Substitutions in a nanobody against Arabidopsis TRM112 homolog B

The target was the multifunctional methyltransferase subunit TRM112 homolog B from Arabidopsis thaliana.

Target sequence: MRLIVHNMLSCNIKGVVNKFPLRIEAEKVTVKEVDFNPDFLRYMFAKIDWKALVDGARSMEYTELPDNAPDTTTLESDETFLRKFHHALLELHLEEGSLVCPETGRKFSVSKGIPNMLLHEDEV

The starting binder was a nanobody (VHH): QLQLVESGGGLVQAGGSLRLSCTASGSPLVMGWFRQGPGKEREFVAYILIFLGDTYYADSVKGRFTISRDNAKNTLYLQMNSLKSEDTAVYYCAAKSGFGGAPPVWGKGTRVTVSS

Backbone model:
């Protein structure tokens, strides 16, 4: 599971209010190289939840992201930042572990890089 | 708002093939297929990351099913080969167009029956 996918995931238990982000308990993480695409990264930066990305990356032992989202001028001029963002968003893979509801503590497995709750409807 | 319309379900003999389609009315980030067999819980089949092209499959369908997309038609496909009676289910298309806590959108489903 890439962190771009983690940024799409929320707890699907009916009645949960504090459902995002899911906490990561990592058991196995891999790095897989992805071609650098700065235009895609600028496009995704406007859409993602930055805090969830930073917290997810830290749970996977990657601490190079700034705590606060930089402005759009930095995105245009700072290739070093874009490469760190690229690495966290697209190249870190959670292969085995758990995603944990921040309110209930319910665990959802990640096995062979597949989160078992992606696109799932709300649980009753 | 995102809407999904499935088609292509039907009756097919075991060992046969069928292609499901799902047309989206919006700009999804991820699309996938789920299925619900008689008396069973809904289960994951496959998904695709729209911008990245990554595909993922349940172990039960890997090597037999192929998920793909036609970007020009905004249409998701599920090519189902070597069908088994266990593949009998209502197949649902699902998608997300946003990050964070936004819920997925589901289609109404299309029925697939695999006869022995």
């Amino acid at each position: 599971m890439r962190l771009i996918v983690h940024n799409m995931l929320s707890c699907n238990i009916k009645g949960v209010v504090n459902k995002f982000p899911l906490r990561i308990e990592a058991e196995k993480v891999t790095v897989k190289e992805v071609d650098f695409n700065p235009d895609f990264l600028r496009y995704m930066f406007a859409k993602i939840d930055w805090k969830a990305l930073v917290d997810g990356a830290r749970s996977m032992e990657y601490t190079e992201l700034p705590d606060n989202a930089p402005d759009t001028t930095t995105l245009e001029s700072d290739e070093t930042f874009l490469r760190k963002f690229h690495h966290a968003l697209l190249e870190l893979h959670l292969e085995e572990g758990s995603l944990v509801c921040p309110e209930t503590g319910r665990k959802f497995s990640v096995s062979k890089g597949i989160p078992n709750m992606l696109l799932h409807e709300d649980e009753v | 708002q995102l809407q999904l319309v499935e088609s292509g379900g039907g009756l097919v003999q075991a060992g046969g093939s069928l292609r499901l389609s799902c047309t989206a009315s919006g700009s999804p980030l991820v699309m996938g297929w789920f299925r619900q067999g008689p008396g069973k819980e809904r289960e994951f089949v496959a998904y695709i990351l729209i911008f990245l092209g990554d595909t993922y499959y349940a172990d039960s369908v890997k090597g037999r099913f192929t998920i793909s997309r036609d970007n020009a038609k905004n249409t998701l496909y599920l090519q189902m080969n070597s069908l088994k009676s266990e593949d009998t289910a209502v197949y649902y298309c699902a998608a997300k167009s946003g990050f964070g806590g936004a819920p997925p959108v589901w289609g109404k489903g299309t029925r697939v029956t695999v006869s022995s």

The site on the target combined a largely hydrophobic helical surface, including Ile4, Val5, Met8, Phe40, Met44 and Leu90, with a loop carrying Ile114, Leu118, Leu119 and His120. Charged residues such as Arg2, Lys112 and Glu121 also belonged to it. Numbering is sequential along each chain and follows no antibody scheme. All structures and binding effects described here were computed, and none was measured.

1. The first trial changed binder proline 104 to phenylalanine in CDR3, the third antigen-binding loop, where the proline had rested against target Leu119. Predicted engagement of the target by this variant waned, and the starting design was kept. Phe104 only grazed target Met8, the binder shifted on the site, and its Val30 and Phe34 came away from target Leu119. The aromatic ring was probably too large for the space beside that leucine.

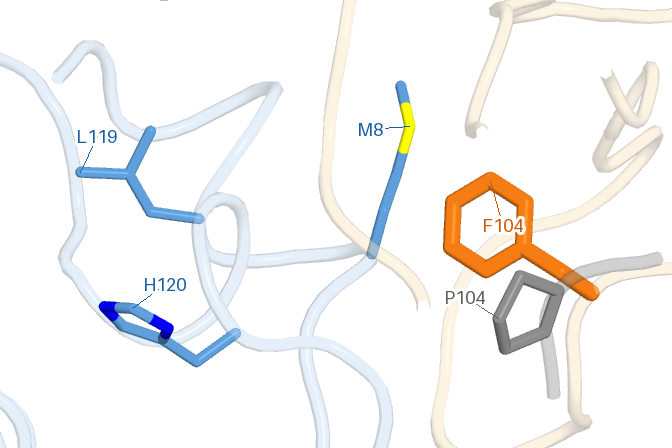
Proline 104 to phenylalanine, with the old side chain in gray, the new one in orange, and target Met8, Leu119 and His120 in blue. In every panel, a dashed line is a polar contact in that particular model; the text goes by what most predictions agree on, which may be fewer bonds.

2. This trial changed binder proline 104 to alanine, again replacing the ring that lay against target Leu119. Against the starting design, the substitution was predicted to give a better binder, and it was carried forward. Ala104 kept the Leu119 contact, and binder Tyr56 gained a hydrogen bond to target His93. A methyl group apparently sufficed here, and release from proline's backbone constraint may have let the loop settle more comfortably.

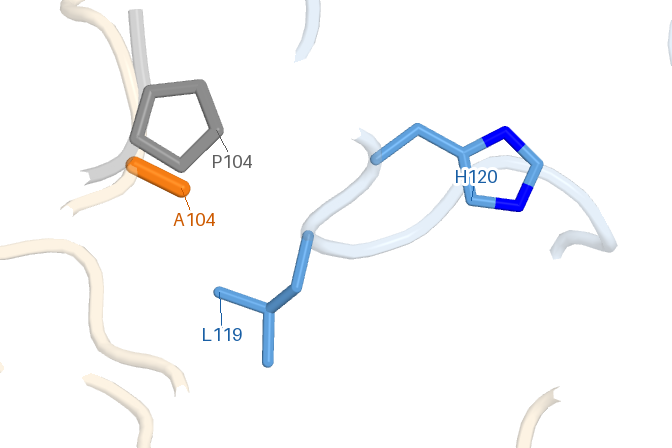
Proline 104 to alanine, shown with target Leu119 and His120.

3. Two CDR3 substitutions were made together, glycine 100 to phenylalanine and proline 103 to serine. Gly100 had formed a backbone-to-backbone hydrogen bond with target Asn7, while Pro103 had no lasting contact. According to the model, the pair likely diminished binding greatly, and it was dropped. Phe100 lay against target Phe20 without the Asn7 bond, and Ser103 found no stable partner. The binder moved, losing the salt bridge from its Arg42 to target Glu121. Glycine may have allowed a backbone shape needed to meet Asn7, but neither substitution was tested alone.

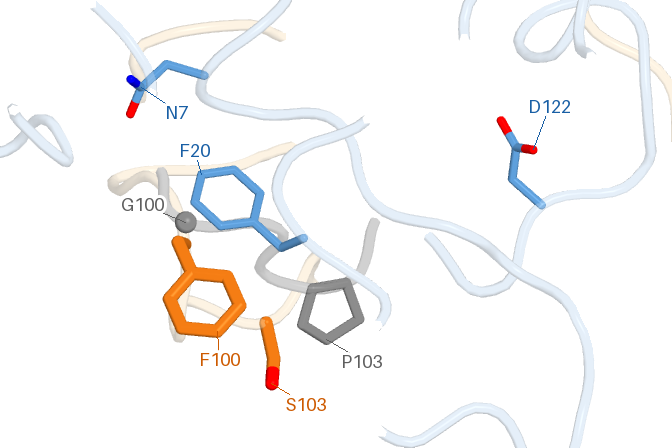
Glycine 100 to phenylalanine and proline 103 to serine, shown with target Asn7, Phe20 and Asp122.

4. Binder alanine 104, in contact with target Leu119, was changed to aspartate. Computed binding deteriorated slightly, so alanine stayed. Asp104 still touched Leu119 and added a hydrogen bond to the backbone of target His120. However, binder Arg42 lost its salt bridge, binder Lys96 lost its hydrogen bond to the target Met8 backbone, and binder Glu41 came near the like-charged target Glu123. The new bond probably did not quite repay these changes and the cost of placing a charge beside a leucine.

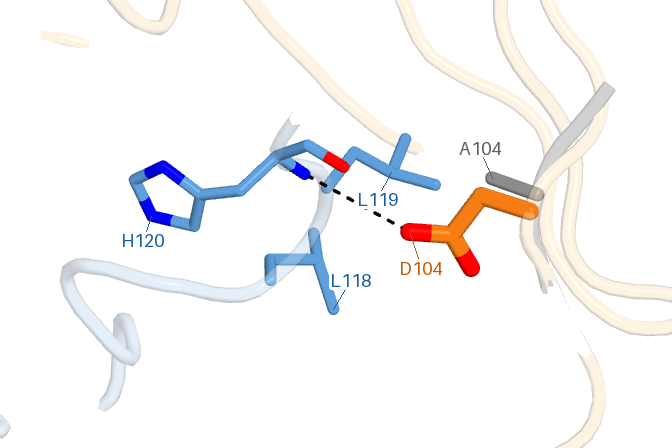
Alanine 104 to aspartate, shown with target Leu118, Leu119 and His120.

5. In the binder framework just before CDR2, tyrosine 47 was changed to phenylalanine, removing the hydroxyl from a ring that had leaned on target Leu118. Modelled association with the target was strongly disfavored relative to the best design so far, and tyrosine was retained. Phe47 touched both Leu118 and Leu119 of the target, but binder Leu29, Arg42 and Phe44 parted from target Met8, Glu121 and Ile114, respectively. The hydroxyl may have helped to position this face of the binder, although the local contacts did not explain so large a loss.

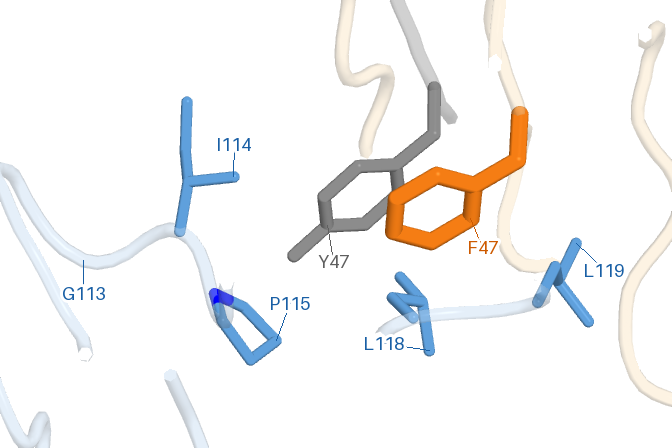
Tyrosine 47 to phenylalanine, shown with target Gly113, Ile114, Pro115, Leu118 and Leu119.

6. This trial changed binder valine 30 to leucine in CDR1, where the valine had touched target Met8 and Leu119. Predicted engagement of the target intensified, and the variant with Leu30 and Ala104 became the best design so far. Leu30 sat against target Val5 and Met8, and binder Lys96 also closed onto Met8. The longer side chain likely reached further across the hydrophobic helix while keeping the contact nonpolar.

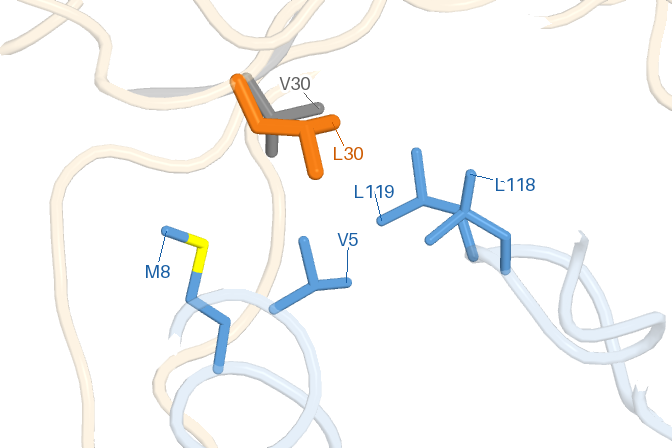
Valine 30 to leucine, shown with target Val5, Met8, Leu118 and Leu119.

7. Glycine 98 to leucine was combined with alanine 104 to valine in CDR3. Gly98 had only brushed target Met8, whereas Ala104 had rested on target Leu119. Against the best design so far, the pair was predicted to leave a much poorer binder and was discarded. Leu98 made no more of Met8 than glycine had, and Val104 held no consistent contact. The binder shifted, separating its Leu30 from target Val5 and its Tyr56 from target His93. Crowding by the branched valine, lost flexibility at position 98, or both could have been responsible.

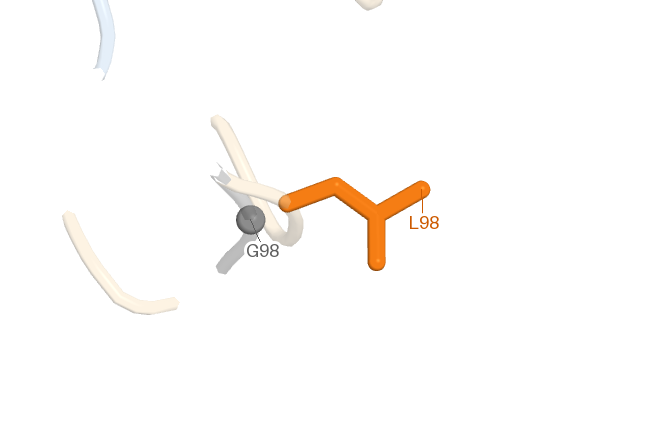
Glycine 98 to leucine, with no target residue near enough to draw.

8. Isoleucine 50 to valine in CDR2 was paired with alanine 102 to glutamate in CDR3. Ile50 had no regular partner on the target, and Ala102 had only skimmed target Met8. The model indicated that the pair likely had little effect on binding, and it was not adopted. Val50 stayed clear of the target and Glu102 remained at the margin of Met8. Binder Phe51 picked up a contact with target Leu90 as binder Leu52 gave it up. Both substituted positions seemed too peripheral to matter much.

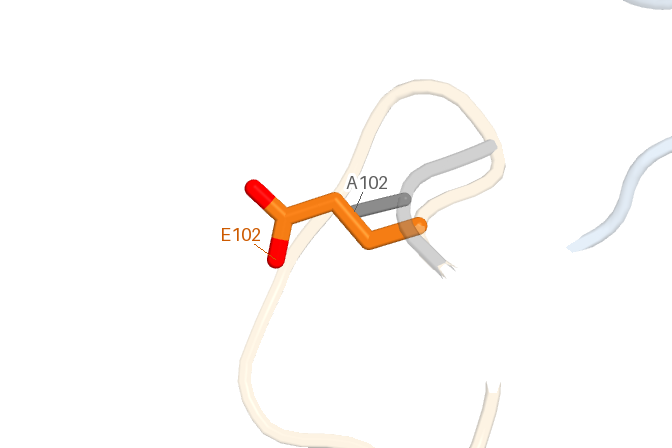
Alanine 102 to glutamate, with no target residue within drawing range.

9. Binder isoleucine 50, which had no sustained target contact, was changed to valine on its own. Predicted binding remained comparable, and the best design so far stood. Val50 likewise did not engage the target. Elsewhere, binder Trp106 gained a hydrogen bond to target Glu121, while the backbone of binder Gly101 lost one to target Ser10. Shortening a side chain outside the contact surface presumably cost little.

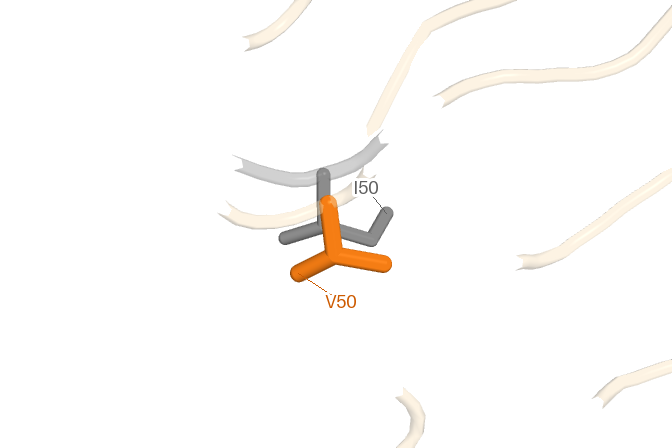
Isoleucine 50 to valine, with no target residue close enough to appear.

10. Binder alanine 102, at the edge of target Met8, was changed to glutamate on its own. Computed association was on par with the best design so far, and the substitution was not kept. Glu102 made no persistent contact with the target. Its carboxylate probably stayed in solvent, where it would neither form a salt bridge nor pay a penalty for burial.

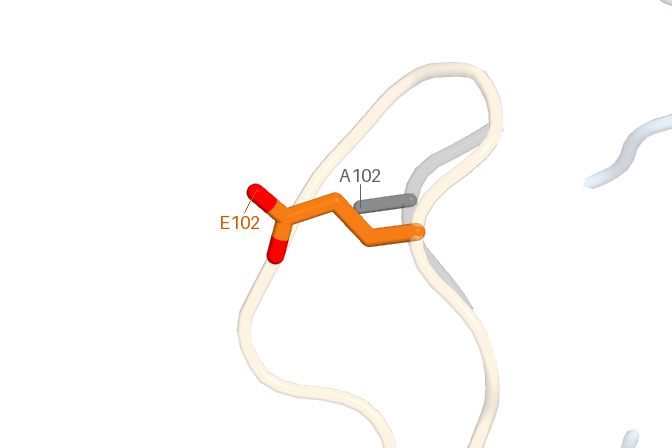
Alanine 102 to glutamate, with no target residue near enough to show.

11. Alanine 102 to glutamate was next combined with proline 103 to alanine. Of these binder residues, only Ala102 had reached the target, lightly touching Met8. Predicted engagement persisted essentially unchanged, and neither substitution was carried forward. Glu102 grazed Met8 and Ala103 had no settled contact. Binder Phe51 gained target Tyr43, while binder Lys62 drew near the like-charged target Lys112. This short stretch of CDR3 appeared to tolerate both changes because it contributed little to the interface.

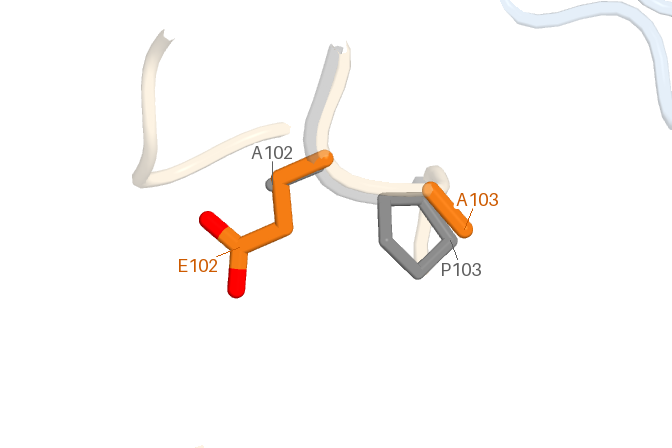
Alanine 102 to glutamate and proline 103 to alanine, with no target residue close enough to draw.

12. This trial changed isoleucine 50 to valine and phenylalanine 51 to proline in CDR2. Ile50 had stood apart from the target, and Phe51 had lain against target Phe40. The pair was predicted to give a slightly better binder than the best design so far, and both substitutions were kept. Val50 still made no regular contact and Pro51 retained Phe40, while binder Leu49 gained target Ile4 and binder Leu52 gained target Val34. Since Val50 alone had been neutral, the small gain likely depended on the proline, which may have shaped the loop to bring the nearby leucines closer to the target.

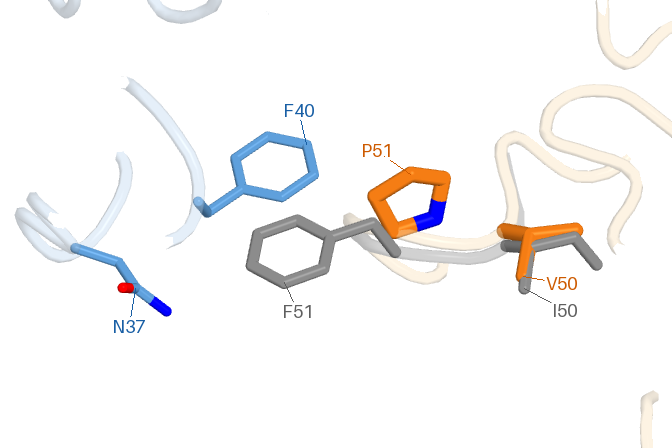
Phenylalanine 51 to proline and isoleucine 50 to valine, shown with target Asn37 and Phe40.

13. Binder leucine 52 was changed to glutamine in CDR2, where it had nestled among target Arg2, Val34 and Leu90. By the model's account, this likely diminished binding sharply, and leucine was retained. Gln52 touched target Phe40 and Leu90 but not Arg2 or Val34, and binder Leu30 and Leu49 lost target Val5 and Ile4, respectively. A polar amide was probably a poor replacement for a branched hydrocarbon on this mostly nonpolar patch.

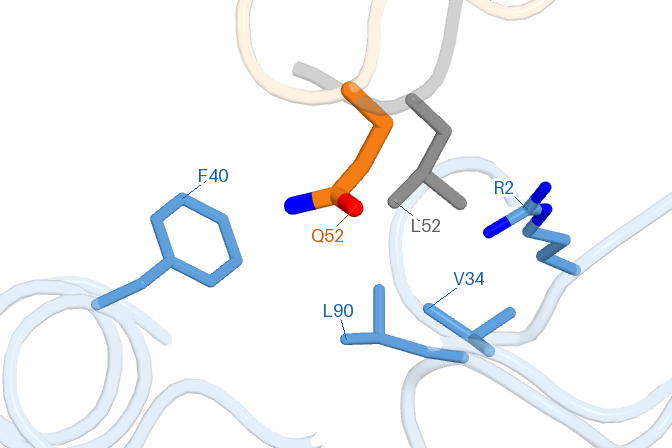
Leucine 52 to glutamine, shown with target Arg2, Val34, Phe40 and Leu90.

14. Binder tyrosine 47, the framework residue against target Leu118, was changed to valine. Modelled binding deteriorated, and the substitution was set aside. Val47 still touched Leu118, but binder Leu49 lost target Ile4 and binder Leu52 lost target Val34 and Leu90. As with phenylalanine, the local contact survived while others loosened, suggesting that the whole tyrosine side chain helped to hold the wider interface in place.

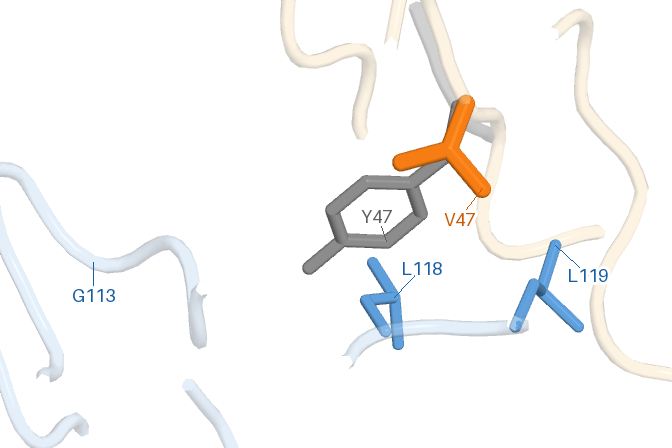
Tyrosine 47 to valine, shown with target Gly113, Leu118 and Leu119.

The best design overall came from trial 12 and carried valine 30 to leucine, isoleucine 50 to valine, phenylalanine 51 to proline and proline 104 to alanine. It was predicted to bind far better than the starting design, and its interface was modelled with confidence.

Final sequence: QLQLVESGGGLVQAGGSLRLSCTASGSPLLMGWFRQGPGKEREFVAYILVPLGDTYYADSVKGRFTISRDNAKNTLYLQMNSLKSEDTAVYYCAAKSGFGGAPAVWGKGTRVTVSS

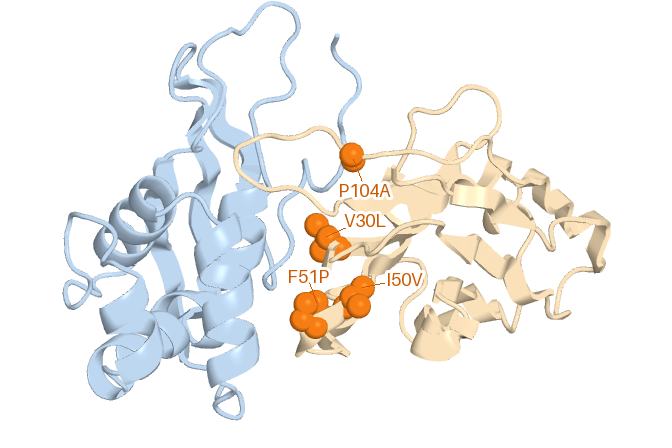
The whole final complex, with the target in pale blue, the binder in pale orange, and side chains that differ from the start as orange spheres.

The predictions favored a binder that covered both hydrophobic parts of the site with closely fitted nonpolar side chains. On the helical side, this meant binder Leu30 against target Val5 and Met8, Leu49 against Ile4 and Val5, and Leu52 against Val34 and Leu90, with a slight preference for Pro51 against Phe40. Binder Phe99, never varied, spread across target Ile4, Asn7, Met8, Met44, Lys47 and Ile48. On the target loop, the favored binder residues were tyrosine at 47 for Leu118 and a small alanine at 104 for Leu119, a leucine also met by binder Leu30, Phe34, Ala94, Lys96 and Trp106.

Polar contacts completed the modelled interface. Binder Asp54 and Asp59 formed salt bridges with target Arg2 and Lys112, and binder Tyr56, Lys96 and Gly100 formed hydrogen bonds with target His93, the Met8 backbone and the Asn7 backbone, respectively. None of these was probed in isolation.

Binder positions 50 and 102 accepted the substitutions tried without evident benefit. The predictions disfavored bulk or, more mildly, negative charge at 104, a polar amide at 52, and either replacement of Tyr47. They also argued for caution in enlarging Gly98 or Gly100, although each was changed only alongside another residue. Added contacts were a poor guide by themselves, because several disfavored variants gained one locally while losing others across the interface.